# Fitting a nanobody to a phosphocarrier protein

A lone tryptophan sits on a strand of the target, a phosphocarrier protein from Verrucomicrobiota, offering a nanobody a broad nonpolar surface amid acidic side chains. Every structure and binding outcome here is computed, and none is measured.

Target sequence: MSIQKELTIRNKMGMHARPAAQFVKRASKYQCDVWVEKDDEPVNGKSIMGLMMLAAGRGETIKIIADGSDAEAAVADLEELVTSGFGDSE

Starting nanobody: QVQLVESGGGSVQAGGSLRLSCAASGNTDSIRAMGWFRQGPGKEREGVASILLRIDRAYYTDSVKGRFTISQDNAKNTIYLQMNSLKPEDTAMYFCAGLDPDRAGPLRPGEAAYWGRGTQVTVSS

Modelled complex:
Amino acid sequence: MSIQKELTIRNKMGMHARPAAQFVKRASKYQCDVWVEKDDEPVNGKSIMGLMMLAAGRGETIKIIADGSDAEAAVADLEELVTSGFGDSE
Amino acid sequence: QVQLVESGGGSVQAGGSLRLSCAASGNTDSIRAMGWFRQGPGKEREGVASILLRIDRAYYTDSVKGRFTISQDNAKNTIYLQMNSLKPEDTAMYFCAGLDPDRAGPLRPGEAAYWGRGTQVTVSS
């Protein structure tokens, strides 16, 4: 089962090393595949290196694509993380 | 531990069509994405099309959108590239590539875990 969700990066510094590690930590709890797409280019959402390669900054959009039995739970968890700005204070 | 074998290359006049095939064998369960790359004379290898195998989601470089279609037959561990409306600038060695689940993403040559030997496509005007 494939679920996708488009989200806007809100934190000031964007998808740098610490947000990427937080994303991977959450994504890795799930059995589903997790891909993250920016500008029609996907990366492995369970790879810190992959997420850093997106170079997604504040105001840019990413699409989370999850496939597997727990895809809905994974997307919901990751959406909360991204929309909260990865826990960063402004 | 994974072998990729391309076929279907050849010579064709501009406006013509070719279909490339790439069969994967070996420990293929780990391959999450496959794609086609090409290298023209004096140029660096560039991505052409890729597919996320489990979700059947395709990606294309801008110069081939609307003309090329990537597809798969997962029962045969095979991907295809249907190339229509071919142009002389499509002339290149076409390589099949595969990624495993530990790689960052499927679209750049440096991220491929496995490469085929390539098949030549020549488009004459």

Numbering is sequential along each chain, with no antibody scheme. Initially, binder Arg32 (CDR1) and Leu52 (CDR2) rest against that tryptophan, Trp35. CDR2 also reaches target Asp33 and Glu37, while CDR3 hydrogen-bonds to target Asn44. Each round mutates the template, the best binder so far.

## Round 1

What does L99F do in CDR3? It ranks far worse. Binder Leu99 has no steady target contact, yet with phenylalanine the nanobody cannot be placed confidently. The contacts do not explain this, and the template stays.

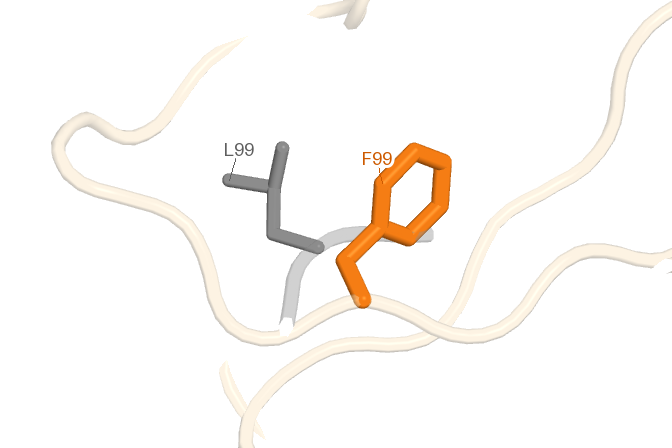
L99F, with the old side chain gray and the new orange; target residues, blue in other close-ups, are too distant to appear. Throughout, dashed lines are the polar contacts of just the one model drawn; the description keeps to bonds found in a majority of the models.

## Round 2

How does Y59F fare in CDR2? It brings a large predicted loss. Binder Tyr59 hydrogen-bonds to target Glu37 and lies against Glu37, Asp40 and Pro42. Phenylalanine lacks only the hydroxyl but yields no reliable complex, suggesting that the hydrogen bond matters. Tyrosine stays.

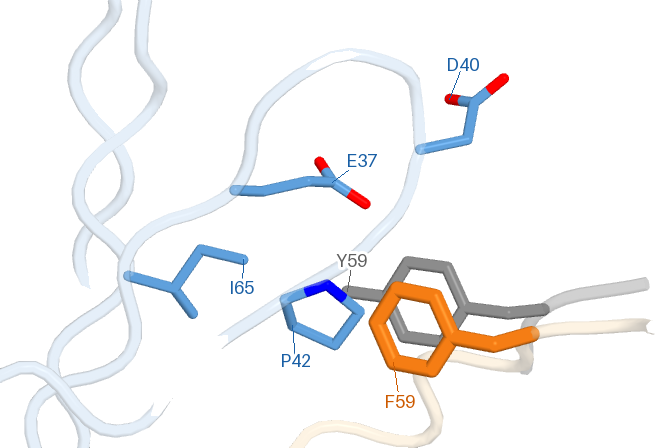
Y59F beside target Glu37, Asp40 and Pro42.

## Round 3

What follows from R103S+G105H in CDR3? The design ranks far better and becomes the template. Binder Ser103 keeps arginine's backbone hydrogen bond to target Asn44. Where binder Gly105 only grazed the surface, histidine hydrogen-bonds to target Glu41 and presses against it and Met53.

Filling this space plausibly outweighs two lost salt bridges, from binder Lys65 and Arg108 to target Asp40 and Glu41, though neither mutation is tested alone.

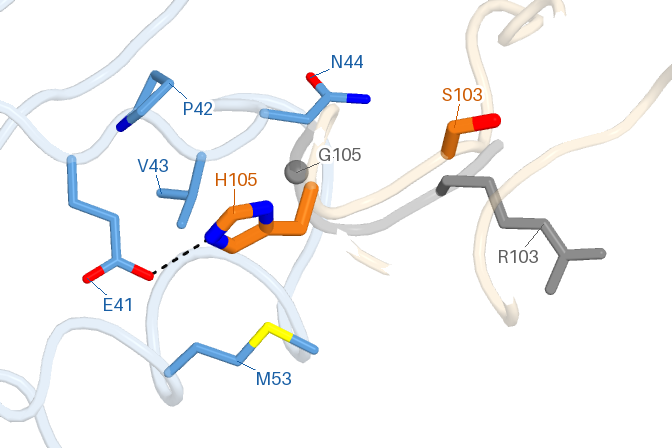
R103S+G105H beside target Glu41, Asn44 and Met53.

## Round 4

How does CDR2 respond to L52G+I55N? Predicted binding is much weaker, so the template stands. Binder Leu52 covers target Trp35, and binder Ile55 meets target Ile65 and Asp67. The mutant finds no convincing placement, perhaps because both mutations remove nonpolar surface.

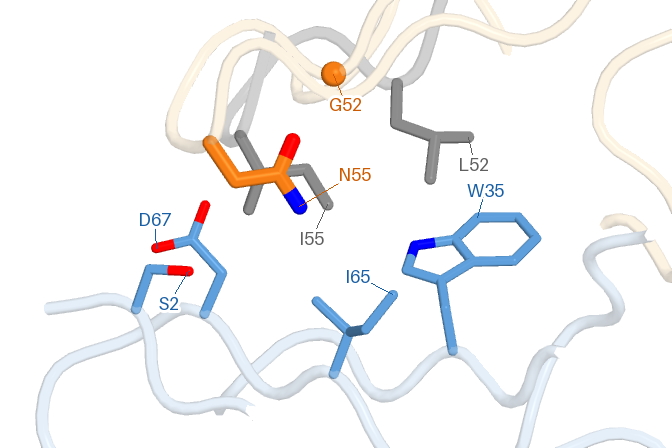
L52G+I55N beside target Trp35, Ile65 and Asp67.

## Round 5

Where does R32M+S103Q rank? Worse than the template, which is kept. Binder Met32 touches target Asp33, Trp35 and Asn44 but cannot form arginine's salt bridge to Asp33. Binder Gln103 preserves the backbone bond to target Asn44, making the missing charge the likelier cause.

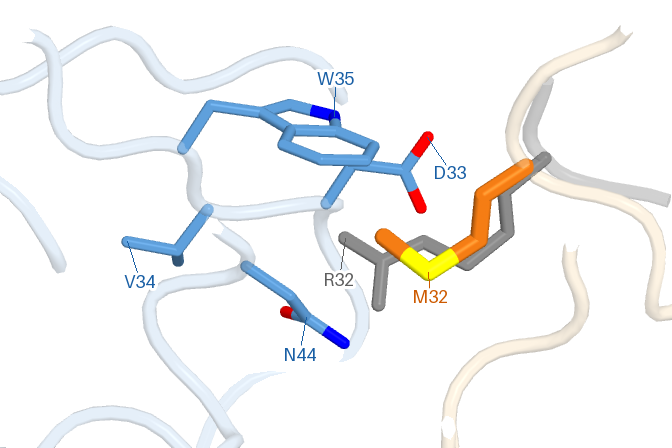
R32M beside target Asp33, Trp35 and Asn44.

## Round 6

What happens with I55R? A large predicted loss rules it out. Binder Ile55 leans on target Ile65 and Asp67, whereas arginine leaves the binding arrangement uncertain. Despite the nearby acid, this spot may suit a compact nonpolar side chain.

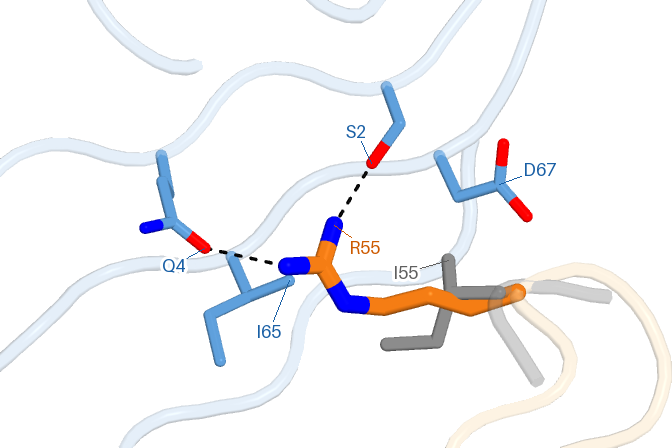
I55R beside target Ile65 and Asp67.

## Round 7

What does R54T+P101L do? It ranks far worse and is dropped. Binder position 54 trades a salt bridge with target Asp33 for a hydrogen bond to Asp67. Binder Leu101 retains proline's backbone bond to target Asn44, but binder Pro106 leaves target Trp35. Lost charge or lost loop rigidity could be responsible.

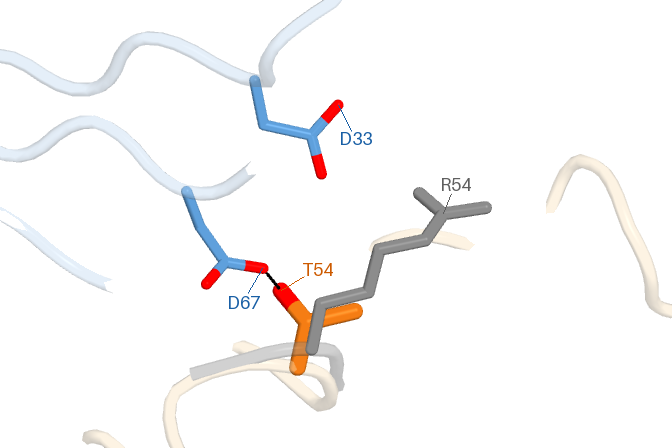
R54T beside target Asp33 and Asp67.

## Round 8

How does Y59W+A104M compare? It is predicted to bind much more weakly and is set aside. Binder Trp59 still hydrogen-bonds to target Glu37 but no longer touches Asp40. Binder Met104 keeps alanine's backbone bond to target Asn44 and reaches helix residues Met49, Gly50 and Met53.

Elsewhere, binder Arg54 gains a salt bridge to target Asp67, while binder Arg57 and His105 lose target Ile65 and Met53, respectively. The added bulk may shift the interface.

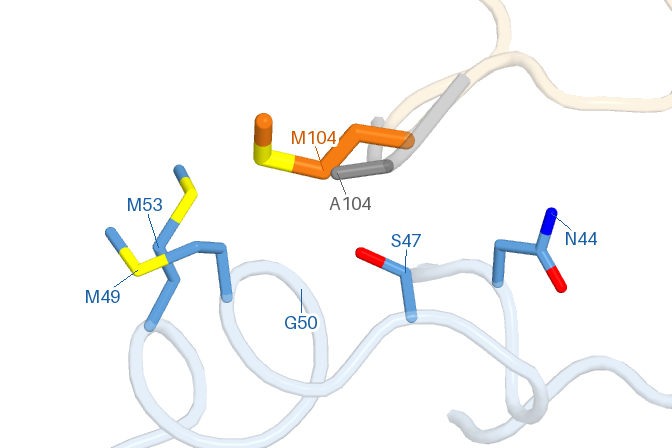
A104M beside target Asn44, Met49, Gly50 and Met53.

## Round 9

What comes of R32V+H105E? The predicted loss is large, and the template holds. Binder Arg32 pairs with target Asp33, and binder His105 bonds to target Glu41; without them, no dependable complex emerges. Removing a positive charge while adding a negative one probably suits this acidic surface poorly.

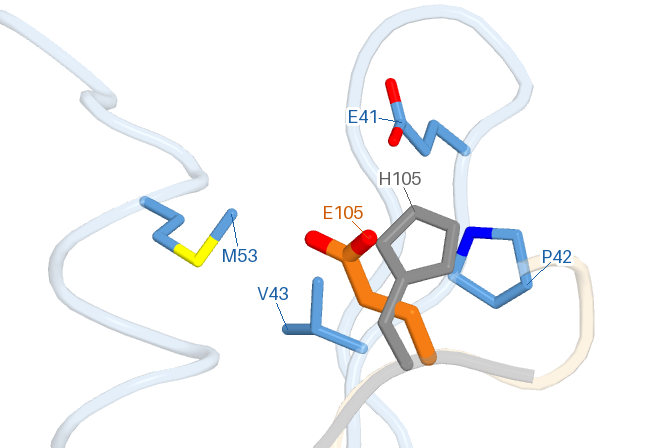
H105E beside target Glu41 and Met53.

## Round 10

How does R54K+Y59M fare? It ranks worse and is not kept. Binder Lys54 maintains the salt bridge to target Asp33 and adds one to Asp67. Binder Met59 retains only target Pro42, and binder Pro106 loses target Trp35 and Pro42. As in round 2, giving up tyrosine's hydrogen bond may be costly.

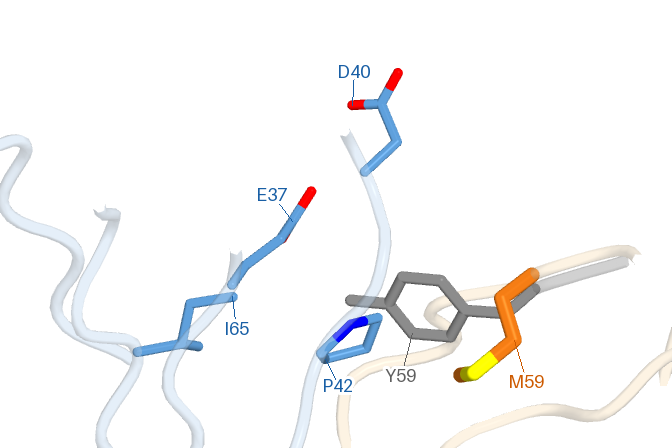
Y59M beside target Glu37, Asp40 and Pro42.

## Round 11

What is the effect of I55V+A104L? Modelled binding is far weaker, leaving the template unchanged. Binder Val55 keeps isoleucine's contacts, but binder Leu104 merely brushes the target and loses the backbone bond to its Asn44. Binder Pro106 also leaves target Trp35. This points tentatively to leucine fitting poorly.

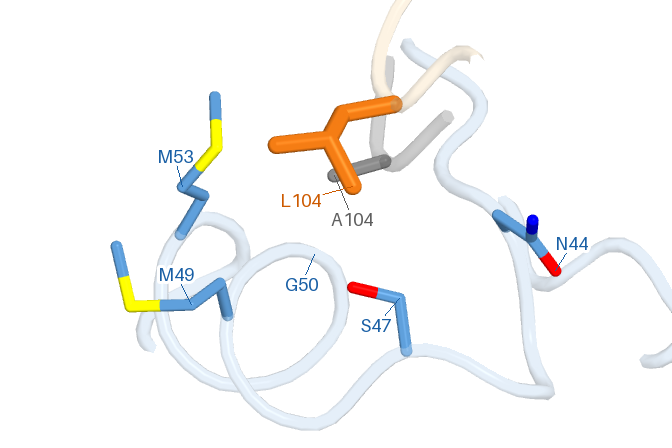
A104L beside target Asn44, Ser47 and Met49.

## Round 12

Where does R32K+H105N rank? Far worse, so it is discarded. Binder Lys32 still pairs with target Asp33, and binder Arg54 gains a bridge to target Asp67. Binder Asn105 hydrogen-bonds to target Glu41 but lacks histidine's close fit against Glu41 and Met53. The ring may matter, as may arginine's shape at 32.

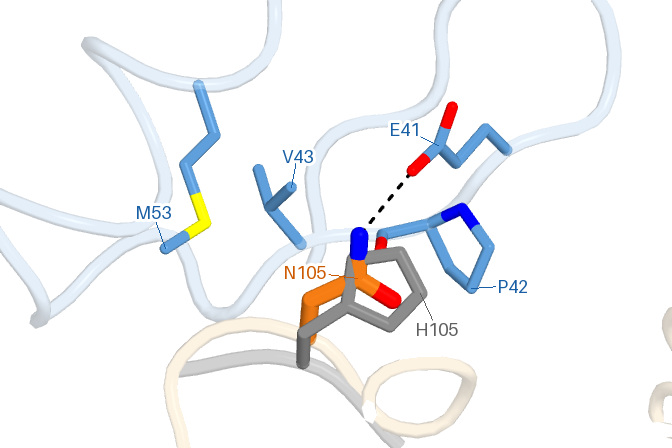
H105N beside target Glu41 and Met53.

## Round 13

What does I55V+R57K do in CDR2? It gives a predicted gain and becomes the template. Binder Val55 still meets target Ile65 and Asp67. Binder Lys57 keeps the salt bridge to target Glu37 and stays near the like-charged Lys63, but drops arginine's contact with Ile65.

Binder Ala33 now touches target Trp35, and binder Arg54 rests on target Asp67. Smaller side chains may let the loops settle closer. Valine's presence here also strengthens the case against A104L in round 11.

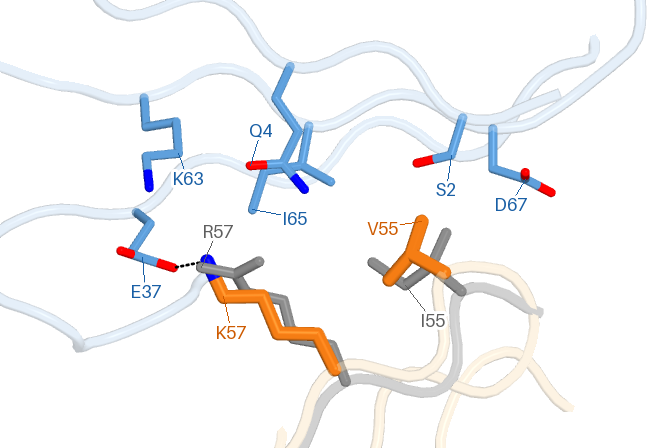
I55V+R57K beside target Glu37, Lys63, Ile65 and Asp67.

## Round 14

What does L99F do on this template? It ranks better and is carried forward. Neither side chain contacts the target steadily, but binder His105 now also reaches target Val43, perhaps through a shift in CDR3. Compared with round 1, this shows that a mutation's effect can depend on the surrounding sequence.

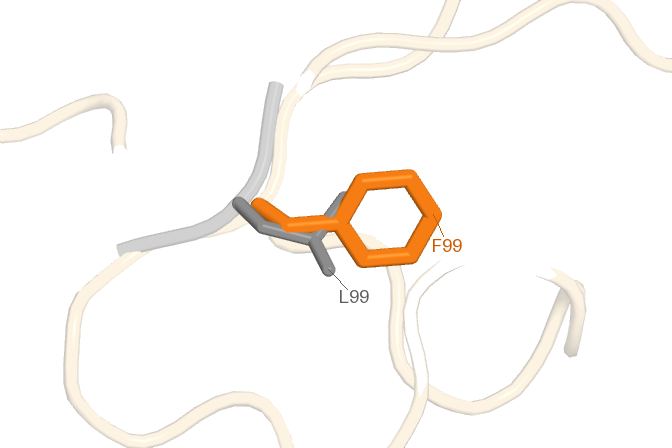
L99F, with no target residue near enough to draw.

## Round 15

How does D102F+E111D fare in CDR3? The ranking is essentially unchanged, and the template stays. Before and after, binder positions 102 and 111 only skim target Asn44 and Met53, respectively, which may explain their tolerance. Binder Arg32 loses contact with target Trp35 at no evident net cost.

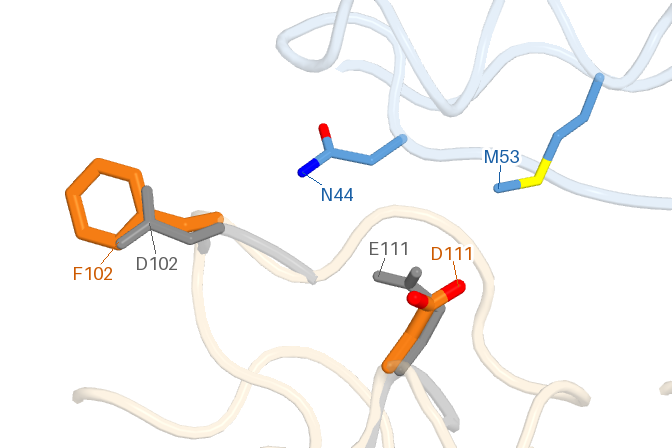
D102F+E111D beside target Asn44 and Met53.

## Round 16

What follows from L52F+S103H? The pair ranks far worse and is rejected. Binder Leu52 sits against target Trp35, and binder Ser103 bonds through its backbone to target Asn44. The mutant has no trustworthy placement; crowding at the tryptophan is possible, but neither mutation is isolated.

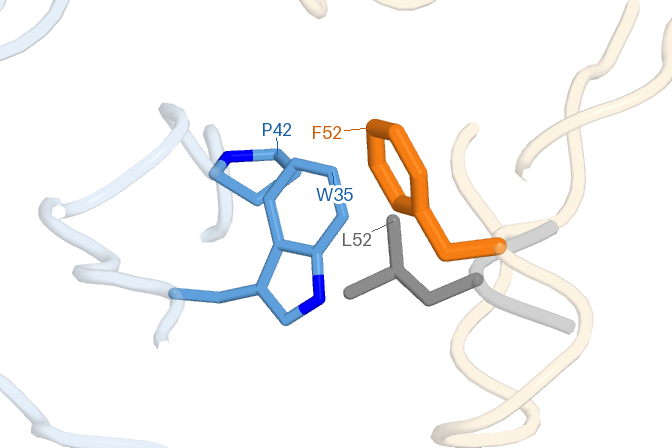
L52F beside target Trp35 and Pro42.

## The resulting design and the target's preferences

The best design comes from round 14 and carries I55V+R57K+L99F+R103S+G105H. It ranks far better than the start, and its confidently predicted interface again includes the salt bridges from binder Lys65 and Arg108.

Final nanobody: QVQLVESGGGSVQAGGSLRLSCAASGNTDSIRAMGWFRQGPGKEREGVASILLRVDKAYYTDSVKGRFTISQDNAKNTIYLQMNSLKPEDTAMYFCAGFDPDSAHPLRPGEAAYWGRGTQVTVSS

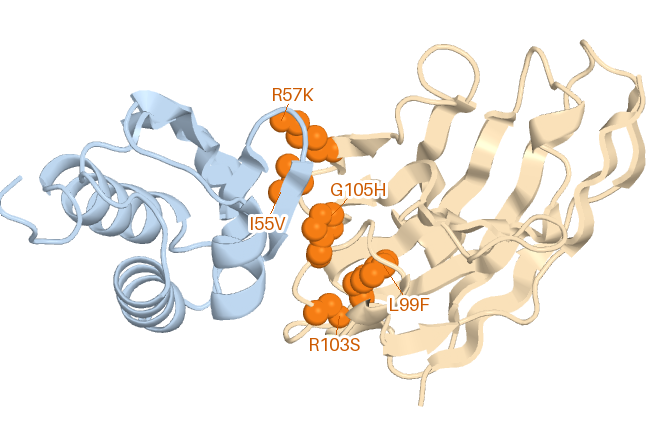
The final complex, with the target pale blue, the binder pale orange and side chains that differ from the start as orange spheres.

The predictions favor positive side chains at binder positions 32 and 54, facing target Asp33, and at 57, facing target Glu37 alongside the hydroxyl of binder Tyr59. They favor modest nonpolar side chains at binder 52 and 55, against target Trp35 and Ile65. In CDR3, they favor backbone bonds from Pro101, Ser103 and Ala104 to target Asn44, with binder His105 spanning target Glu41 and Met53 and binder Pro106 against target Trp35. Binder Phe99 helps only on the later template.

The clearest things to avoid are removing the hydroxyl at binder 59 and placing arginine at 55. Paired mutations also argue against losing the charge at 32 or 54, resizing 52, enlarging 104 and replacing the histidine at 105.